Scientist: The target is the enamine deaminase RidA from Salinisphaera: MDKQYSPWNRDLFADCAVCNIGAADMIFVSGMGSEDVDTGETLYPGDIEAQARYAYDRIVTILENNDSGLDEVARVVAYLTDMRHKDVYERVQGEYFAGLKMPVHSLVQVSALAWPDMLVEVEVTAVHPH

The starting minibinder is: MKWKGIASSKLKGYEIQARIIEKRDGTIFATFAFASKKGRMVSAVRVKAKDKKDAEKKIKKIMDNAEKILKELIEAYKKKEEVKLRLIFLEYLK

Here is the predicted structure of the unmutated complex.
Amino acid sequence: MDKQYSPWNRDLFADCAVCNIGAADMIFVSGMGSEDVDTGETLYPGDIEAQARYAYDRIVTILENNDSGLDEVARVVAYLTDMRHKDVYERVQGEYFAGLKMPVHSLVQVSALAWPDMLVEVEVTAVHPH
Amino acid sequence: MKWKGIASSKLKGYEIQARIIEKRDGTIFATFAFASKKGRMVSAVRVKAKDKKDAEKKIKKIMDNAEKILKELIEAYKKKEEVKLRLIFLEYLK
């Protein structure tokens, strides 16, 4: 199992775990918010669209660095601090998955995420066939 | 970066790379990545291509503009405008 880290979280939790299961890798990506990879600061406070785009861009880079991509995502779980942001979140999600088959999905509201300015967190699991 | 592209270009220690991904079902992507001076992949995008020739054409279009693209990527990255990085690639593929 290969666990990979950003500079800010190396002693806290992994960005992803890549698990070889024989004919494929299962790739478990941590819930991504708008944390700067070097400092852990929440970027784009108050800006749900930019936070969602950043989260998806982080997910894409983690998958691509492991020979995978959004087309191989099996499951998405998205956490919002306010469901009034649903339409903006879903528009960003639809943009990133445009032209692809949609993964299984949960979207839930939570009372807070790990940082007070964080509005969205996105967690994905991918299966990369060998 | 863990993967190596079939084409690459560097500017001031930053790098863009491109490769082609062929899926078992016949789907083809041209993929592009931007790496920081530390070698960490900062941004990437997969673009669906009609066929392998179309993917090669997309890669050529990016590589023919590599210095200009790298300048734009580096500027956006240094300004912490990382949400723009993916869009810079996509704009050159229009």
């Amino acid at each position: 199992m290969d666990k990979q880290y950003s500079p800010w979280n190396r002693d806290l939790f992994a960005d992803c775990a890549v698990c070889n299961i024989g004919a494929a890798d299962m790739i478990f990506v941590s819930g991504m918010g708008s944390e700067d990879v070097d400092t852990g600061e929440t970027l784009y406070p108050g800006d749900i669209e930019a936070q969602a785009r950043y989260a998806y861009d982080r997910i894409v880079t983690i998958l691509e660095n492991n020979d995978s991509g959004l087309d191989e995502v099996a499951r998405v779980v998205a956490y919002l601090t306010d469901m009034r942001h649903k339409d903006v979140y879903e528009r960003v999600q639809g943009e990133y998955f445009a032209g692809l088959k949609m993964p299984v999905h949960s979207l839930v509201q939570v009372s807070a995420l790990a940082w007070p300015d964080m509005l969205v967190e996105v967690e994905v699991t991918a299966v990369h066939p060998h | 970066m863990k993967w190596k592209g079939i084409a690459s270009s560097k500017l001031k220690g930053y790098e863009i790379q491109a490769r082609i991904i062929e899926k078992r079902d016949g789907t083809i992507f041209a993929t592009f990545a931007f790496a920081s001076k530390k070698g960490r992949m900062v941004s990437a995008v997969r673009v669906k291509a009609k066929d392998k020739k179309d993917a090669e054409k997309k890669i050529k279009k990016i590589m023919d503009n590599a210095e200009k693209i790298l300048k734009e990527l580096i500027e956006a990255y240094k300004k912490k405008e990382e949400v723009k990085l993916r869009l810079i690639f996509l704009e050159y593929l229009k």

All structures and binding changes here are computed predictions, with no measurement to confirm them.

The first design changes the binder's lysine 48 to arginine and glutamate 81 to glutamine. Lys48, on a strand, hydrogen-bonds to the backbone of target Gly99, while Glu81, in a loop, grazes target Tyr44. What happens?

Colleague: The prediction comes out about level, so the starting sequence remains the working design. Arg48 makes the same hydrogen bond, and Gln81 is just as peripheral.

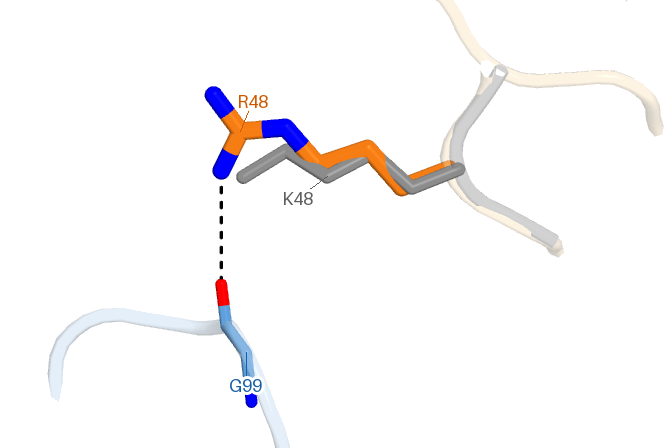
Lysine 48 to arginine beside target Gly99, with the old side chain gray, the new one orange and the target blue. The close-ups each come from a single predicted structure, whose polar contacts are dashed; the discussion ignores those that don't recur across predictions.

Scientist: What about phenylalanine 29 to tryptophan with arginine 46 to tryptophan? Both are strand positions. Phe29 rests against target Asp71 and Leu100. Arg46 forms salt bridges with target Glu64 and Asp71, hydrogen-bonds to the Ser68 backbone and lies against Gly69.

Colleague: That comes out far behind in the prediction, with no reliable binding pose. Tryptophan cannot supply arginine's charge, and either large ring might crowd the interface.

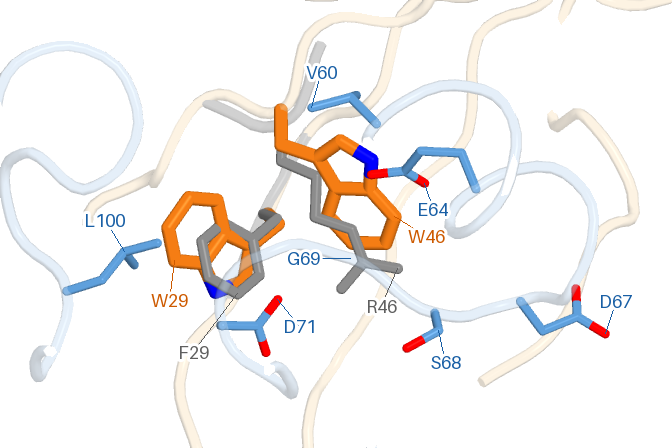
Phenylalanine 29 and arginine 46 to tryptophan, overlaid on the working design's pose near target Glu64, Asp71 and Leu100.

Scientist: And arginine 46 to histidine with glutamate 82 to lysine? Glu82, in a helix, hydrogen-bonds to target Tyr54 but sits near the like-charged Asp36.

Colleague: The design falls far behind, and its predicted placement is uncertain. Histidine is short and mostly neutral, so it probably cannot bridge the target's acids, though Lys82 may also contribute.

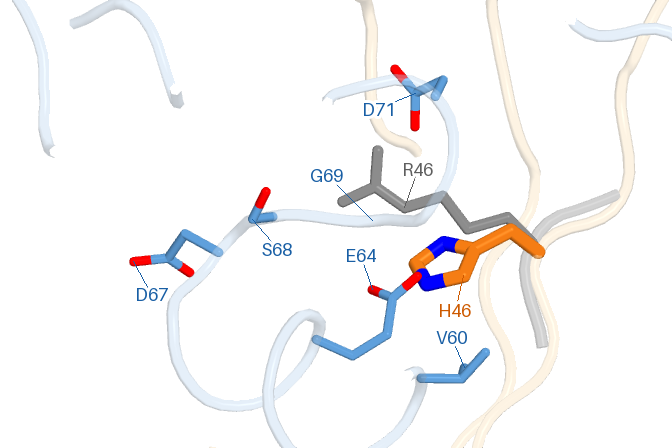
Arginine 46 to histidine, overlaid on the working design's pose near target Glu64 and Asp71.

Scientist: In a binder loop, take lysine 38 to valine and arginine 40 to methionine. Lys38 has no lasting contact, while Arg40 pairs with target Asp38.

Colleague: The prediction puts it far behind, without a trustworthy pose. Removing positive charge near an acidic target loop is a plausible cause.

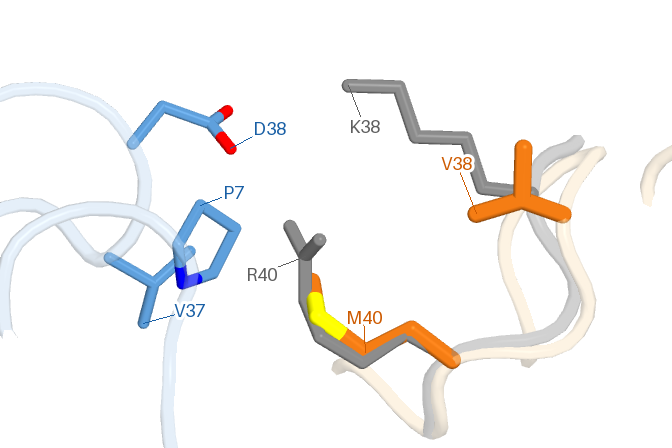
Lysine 38 to valine and arginine 40 to methionine, overlaid on the working design's pose near target Pro7, Val37 and Asp38.

Scientist: How about arginine 46 to glutamine, at the site between target Glu64 and Asp71, with glutamate 81 to glycine beside target Tyr44?

Colleague: It comes out behind in the prediction. Gln46 makes only a hydrogen bond to target Asp71, and Gly81 stays marginal. The lost salt bridges likely matter, although glycine could also loosen the loop.

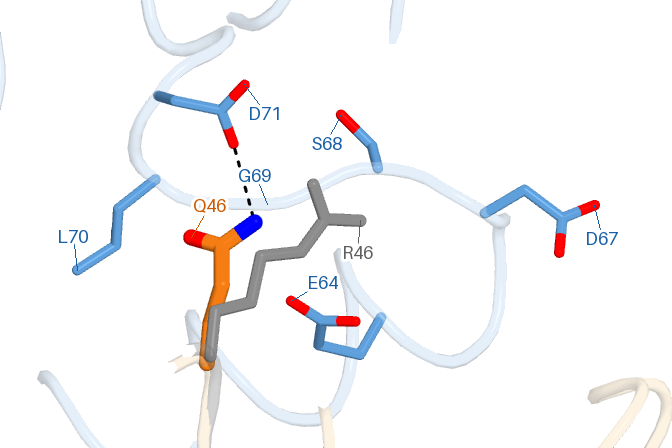
Glutamine replacing arginine 46 near target Glu64, Ser68 and Asp71.

Scientist: Next is threonine 31 to serine with valine 83 to isoleucine. Thr31, on a strand, has no stable contact. Helical Val83 sits against target Tyr44, Arg53 and Tyr54.

Colleague: This comes out ahead in the prediction and becomes the working design. Ile83 keeps those neighbors and also reaches target Ala50, while Ser31 only brushes target Glu64. The extra carbon probably fills the tyrosine-lined patch better, but the replacements aren't separated.

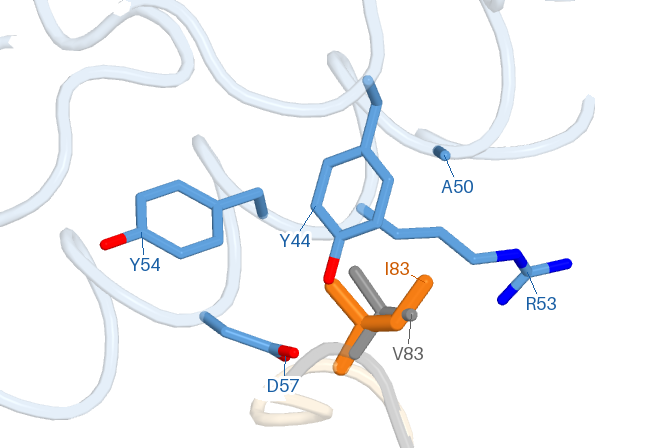
Valine 83 to isoleucine among target Tyr44, Ala50, Arg53 and Tyr54.

Scientist: In that helix, what about glutamate 82 to phenylalanine and leucine 87 to glutamate? Glu82 now only skims target Tyr44, Tyr54 and Asp57, and Leu87 has no regular partner.

Colleague: The prediction places it ahead, and both replacements join the working design. Phe82 lies against target Leu43 and Tyr54, with a backbone hydrogen bond to Tyr44. Glu87 grazes target Arg53. Binder Arg86 gains contact with target Asp57, while binder Val42 loses a backbone bond to target Thr61. A ring likely suits these hydrophobic neighbors better than an acid does.

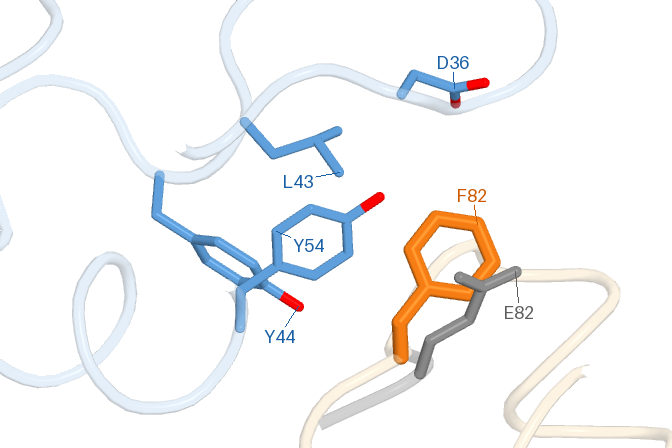
Glutamate 82 to phenylalanine near target Leu43, Tyr44 and Tyr54.

Scientist: Then arginine 40 to tryptophan with lysine 80 to arginine? These loop residues form salt bridges with target Asp38 and Asp36, respectively.

Colleague: That lands behind in the prediction. Arg80 pairs with both aspartates, while Trp40 rests on target Pro7. Binder Phe29 and Arg46 lose touch with target Leu100 and Gly69, respectively. New hydrogen bonds appear elsewhere, so the contacts give no clear explanation.

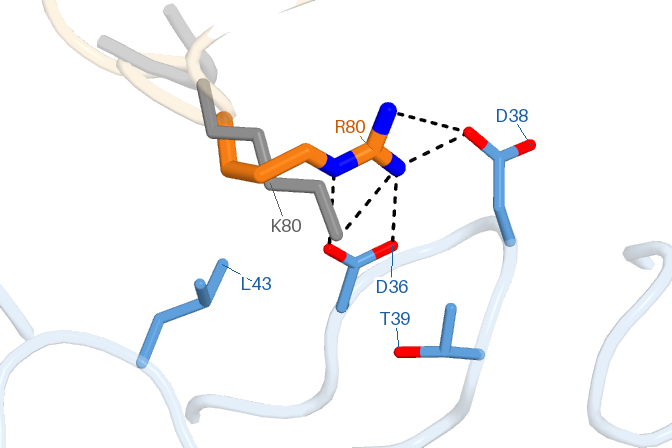
Lysine 80 to arginine beside target Asp36 and Asp38.

Scientist: Consider lysine 23 to arginine with isoleucine 83 to alanine. Lys23, on a strand, bridges target Asp71 and Glu72, and Ile83 occupies the patch by target Tyr44 and Tyr54.

Colleague: The predicted result is far behind. Arg23 keeps the salt bridges, but Ala83 scarcely reaches target Tyr44 and Asp57, and binder Arg86 loses its hold on Asp57. Emptying the patch is the likelier cost.

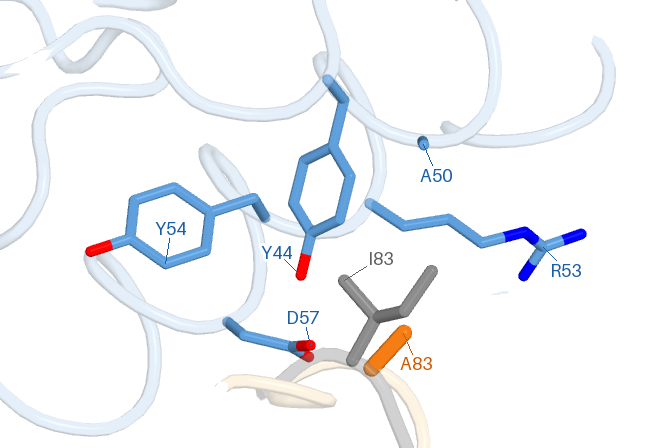
Isoleucine 83 to alanine near target Tyr44, Tyr54 and Asp57.

Scientist: What of valine 42 to threonine and arginine 86 to lysine? Val42, on a strand, brushes target Thr61. Helical Arg86 lies against target Asp57 and Tyr96.

Colleague: It comes out far behind, with no dependable predicted pose. Lysine keeps the charge, so arginine's reach and flat end may matter, though Thr42 could be responsible.

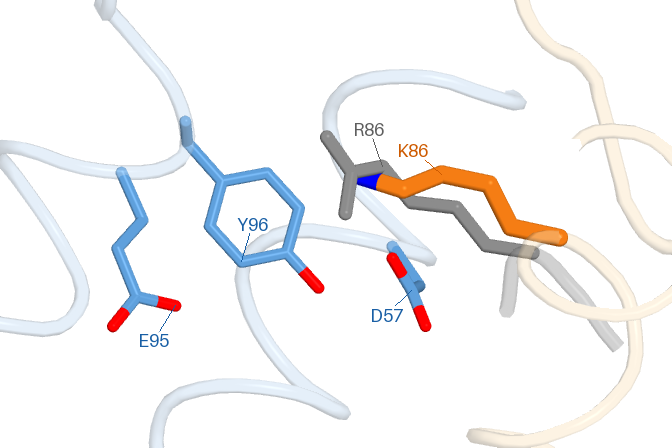
Arginine 86 to lysine near target Asp57, Glu95 and Tyr96.

Scientist: And alanine 44 to glycine with isoleucine 83 to serine? Ala44, on a strand, touches target Glu64, while Ile83 sits among the target's tyrosines.

Colleague: Far behind, according to the prediction. Both new residues make only glancing contacts, and binder Phe82 loses its backbone bond to target Tyr44. Small, polar serine probably leaves the patch unfilled, and glycine may weaken the strand.

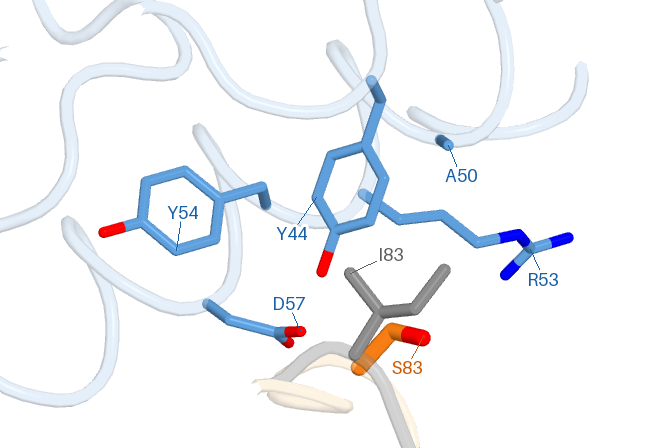
Isoleucine 83 to serine near target Tyr44, Arg53 and Asp57.

Scientist: Suppose it's alanine 44 to leucine, facing target Glu64, and arginine 86 to isoleucine, facing target Asp57 and Tyr96?

Colleague: The prediction leaves that far behind and cannot settle on a pose. Leucine may crowd the target helix, and isoleucine lacks arginine's length and charge.

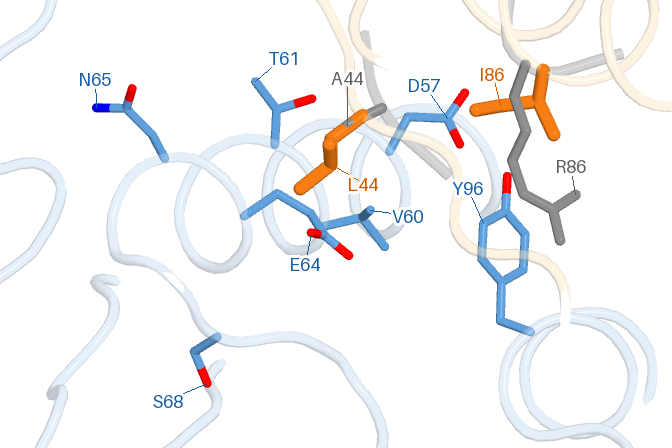
Alanine 44 to leucine and arginine 86 to isoleucine, overlaid on the working design's pose near target Asp57, Glu64 and Tyr96.

Scientist: How does lysine 23 to arginine fare with phenylalanine 82 to isoleucine? Lys23 pairs with target Asp71 and Glu72, and Phe82 covers target Leu43 and Tyr54.

Colleague: It comes out behind in the prediction. Arg23 preserves the pairing. Ile82 retains target Tyr54 and the backbone bond to Tyr44 but misses Leu43, suggesting the ring's reach is useful.

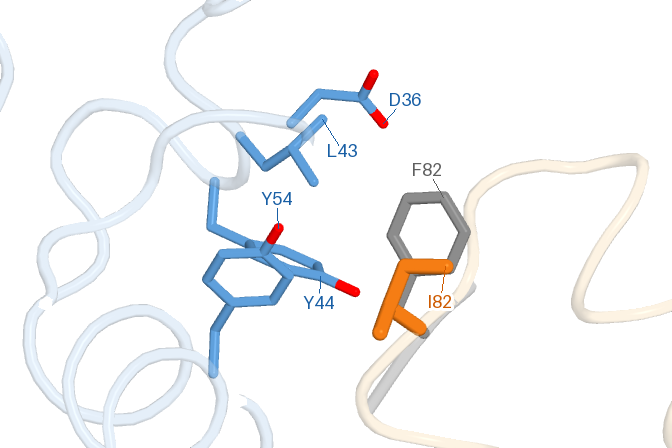
Phenylalanine 82 to isoleucine near target Leu43, Tyr44 and Tyr54.

Scientist: Now methionine 41 to histidine and glutamate 81 to tyrosine. Met41, in a loop, lies across target Thr61, Glu64 and Asn65, while Glu81 skims target Tyr44.

Colleague: That drops far behind in the prediction. His41 hydrogen-bonds to target Asn65 but leaves the others, and Tyr81 adds little. Binder Lys2 loses target Asp2, Asn65 and Asn66. Flexible methionine probably follows this helix better than a rigid ring.

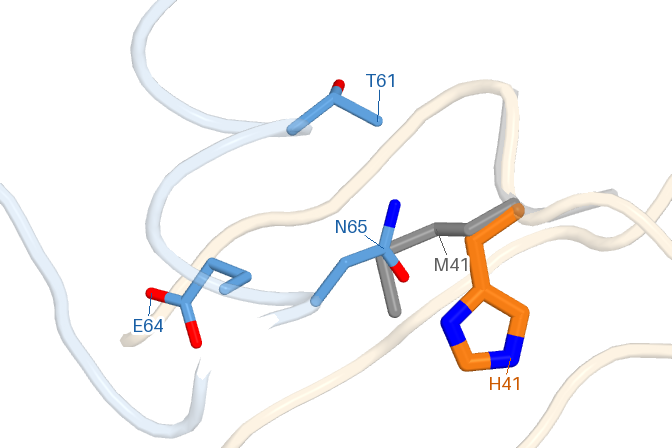
Methionine 41 to histidine beside target Thr61, Glu64 and Asn65.

Scientist: What about lysine 23 to glutamine with phenylalanine 29 to leucine? Both old residues meet target Asp71, with Lys23 also reaching Glu72 and Phe29 reaching Leu100.

Colleague: In the prediction it trails far behind. Gln23 makes only a hydrogen bond to target Asp71, Leu29 has no lasting contact, and binder Lys48 loses target Gly99. Lost charge and lost ring surface may both count.

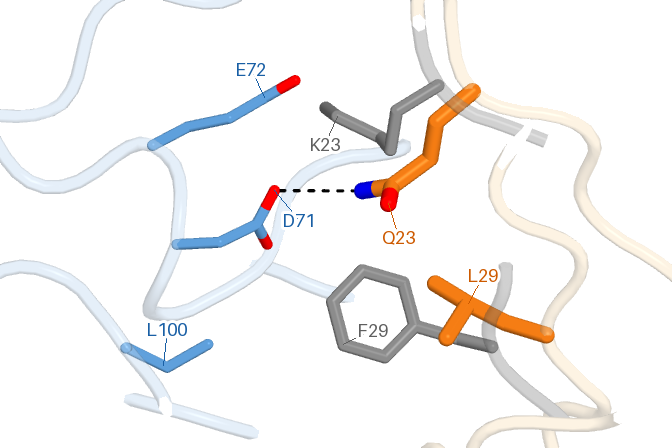
Lysine 23 to glutamine and phenylalanine 29 to leucine near target Asp71, Glu72 and Leu100.

Scientist: And lysine 23 to arginine, facing target Asp71 and Glu72, with serine 31 to histidine? Ser31 just brushes target Glu64.

Colleague: The design comes out far behind in the prediction. Arg23 keeps its salt bridges and His31 hydrogen-bonds to target Glu64, but binder Lys2 loses its partners. Histidine's bulk may shift the binder, though arginine, never tried alone, cannot be cleared.

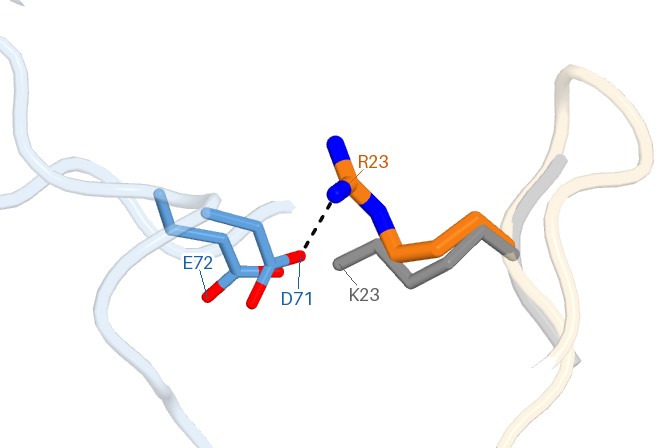
Lysine 23 to arginine beside target Asp71 and Glu72.

Scientist: Take lysine 48 to tyrosine and arginine 86 to tyrosine. Lys48 bonds to target Gly99, and Arg86 rests on target Asp57 and Tyr96.

Colleague: The prediction has it far behind. Tyr48 keeps the bond and adds target Leu100. Tyr86 engages target Asp57, Val60 and Thr61 but leaves Tyr96. Binder Lys2 loses its salt bridge and Phe82 its backbone bond, so the rings may fit locally at the expense of other sites.

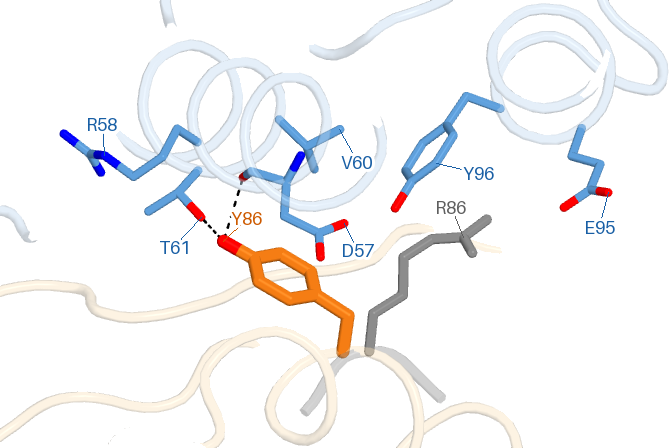
Arginine 86 to tyrosine near target Asp57, Val60, Thr61 and Tyr96.

Scientist: How about alanine 35 to leucine with lysine 48 to leucine? Ala35, on a strand, has no persistent contact, while Lys48 has its bond to target Gly99.

Colleague: This comes out ahead in the prediction and becomes the working design. Leu48 rests against target Gly99, so the hydrogen bond appears dispensable. Leu35 stays off the target. Binder Lys2 gains a backbone bond to target Asn65, and binder Trp3 meets target Asp67. Either replacement might improve how the binder sits.

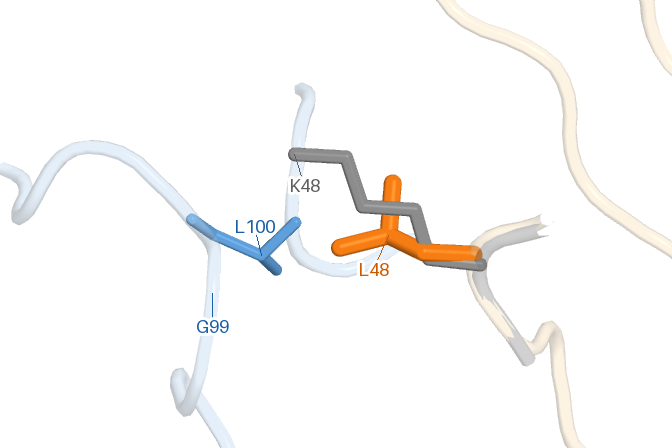
Lysine 48 to leucine beside target Gly99 and Leu100.

Scientist: And arginine 40 to glutamine with isoleucine 83 to proline? Arg40 pairs with target Asp38, and Ile83 contacts target Tyr44, Ala50, Arg53 and Tyr54.

Colleague: It ends up behind in the prediction. Gln40 finds no partner, Pro83 misses target Tyr54, and binder Lys2 loses its polar bonds. Binder Arg86 also approaches the like-charged target Arg53. Lost charge and thinner packing probably both contribute.

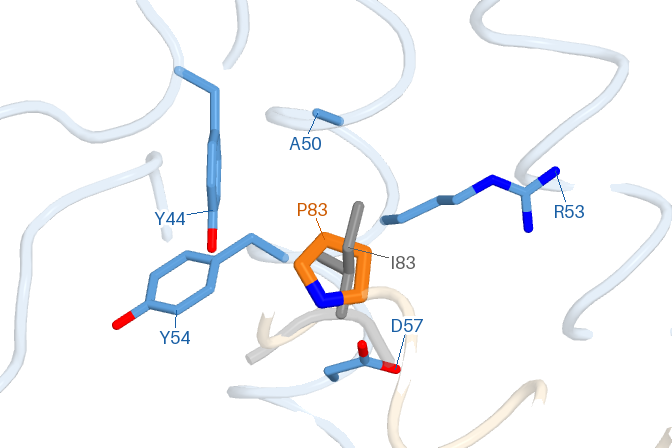
Isoleucine 83 to proline among target Tyr44, Ala50, Arg53 and Tyr54.

Scientist: Which design is best overall?

Colleague: The working design, carrying Ser31, Leu35, Leu48, Phe82, Ile83 and Glu87. It comes out far ahead of the start, with a confidently predicted interface: MKWKGIASSKLKGYEIQARIIEKRDGTIFASFAFLSKKGRMVSAVRVLAKDKKDAEKKIKKIMDNAEKILKELIEAYKKKEFIKLREIFLEYLK

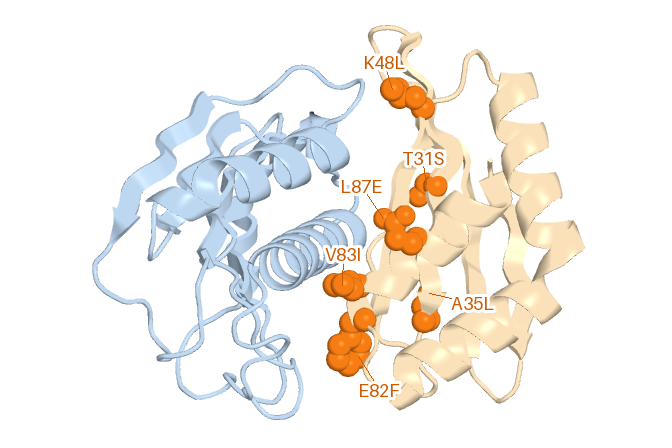
The final complex, with the target pale blue, the binder pale orange and the changed side chains as orange spheres.

Scientist: So what does this target want?

Colleague: The predictions favor hydrophobic packing alongside well-placed positive charges, though paired replacements leave individual credit uncertain. Binder Phe82 and Ile83 cover the target patch of Leu43, Tyr44, Ala50 and Tyr54. Binder Arg46 and Lys23 serve the target's Glu64, Asp71 and Glu72, while binder Arg40 and Lys80 meet its Asp38 and Asp36, and binder Lys2 its Asp2.

Elsewhere on the binder, they favor arginine at 86, phenylalanine at 29, flexible methionine at 41, alanine at 44, a small residue at 31 and leucine at 48. They argue against shrinking position 83, removing the charge at 23, 40 or 46, and adding bulk that gains a local contact while disturbing others.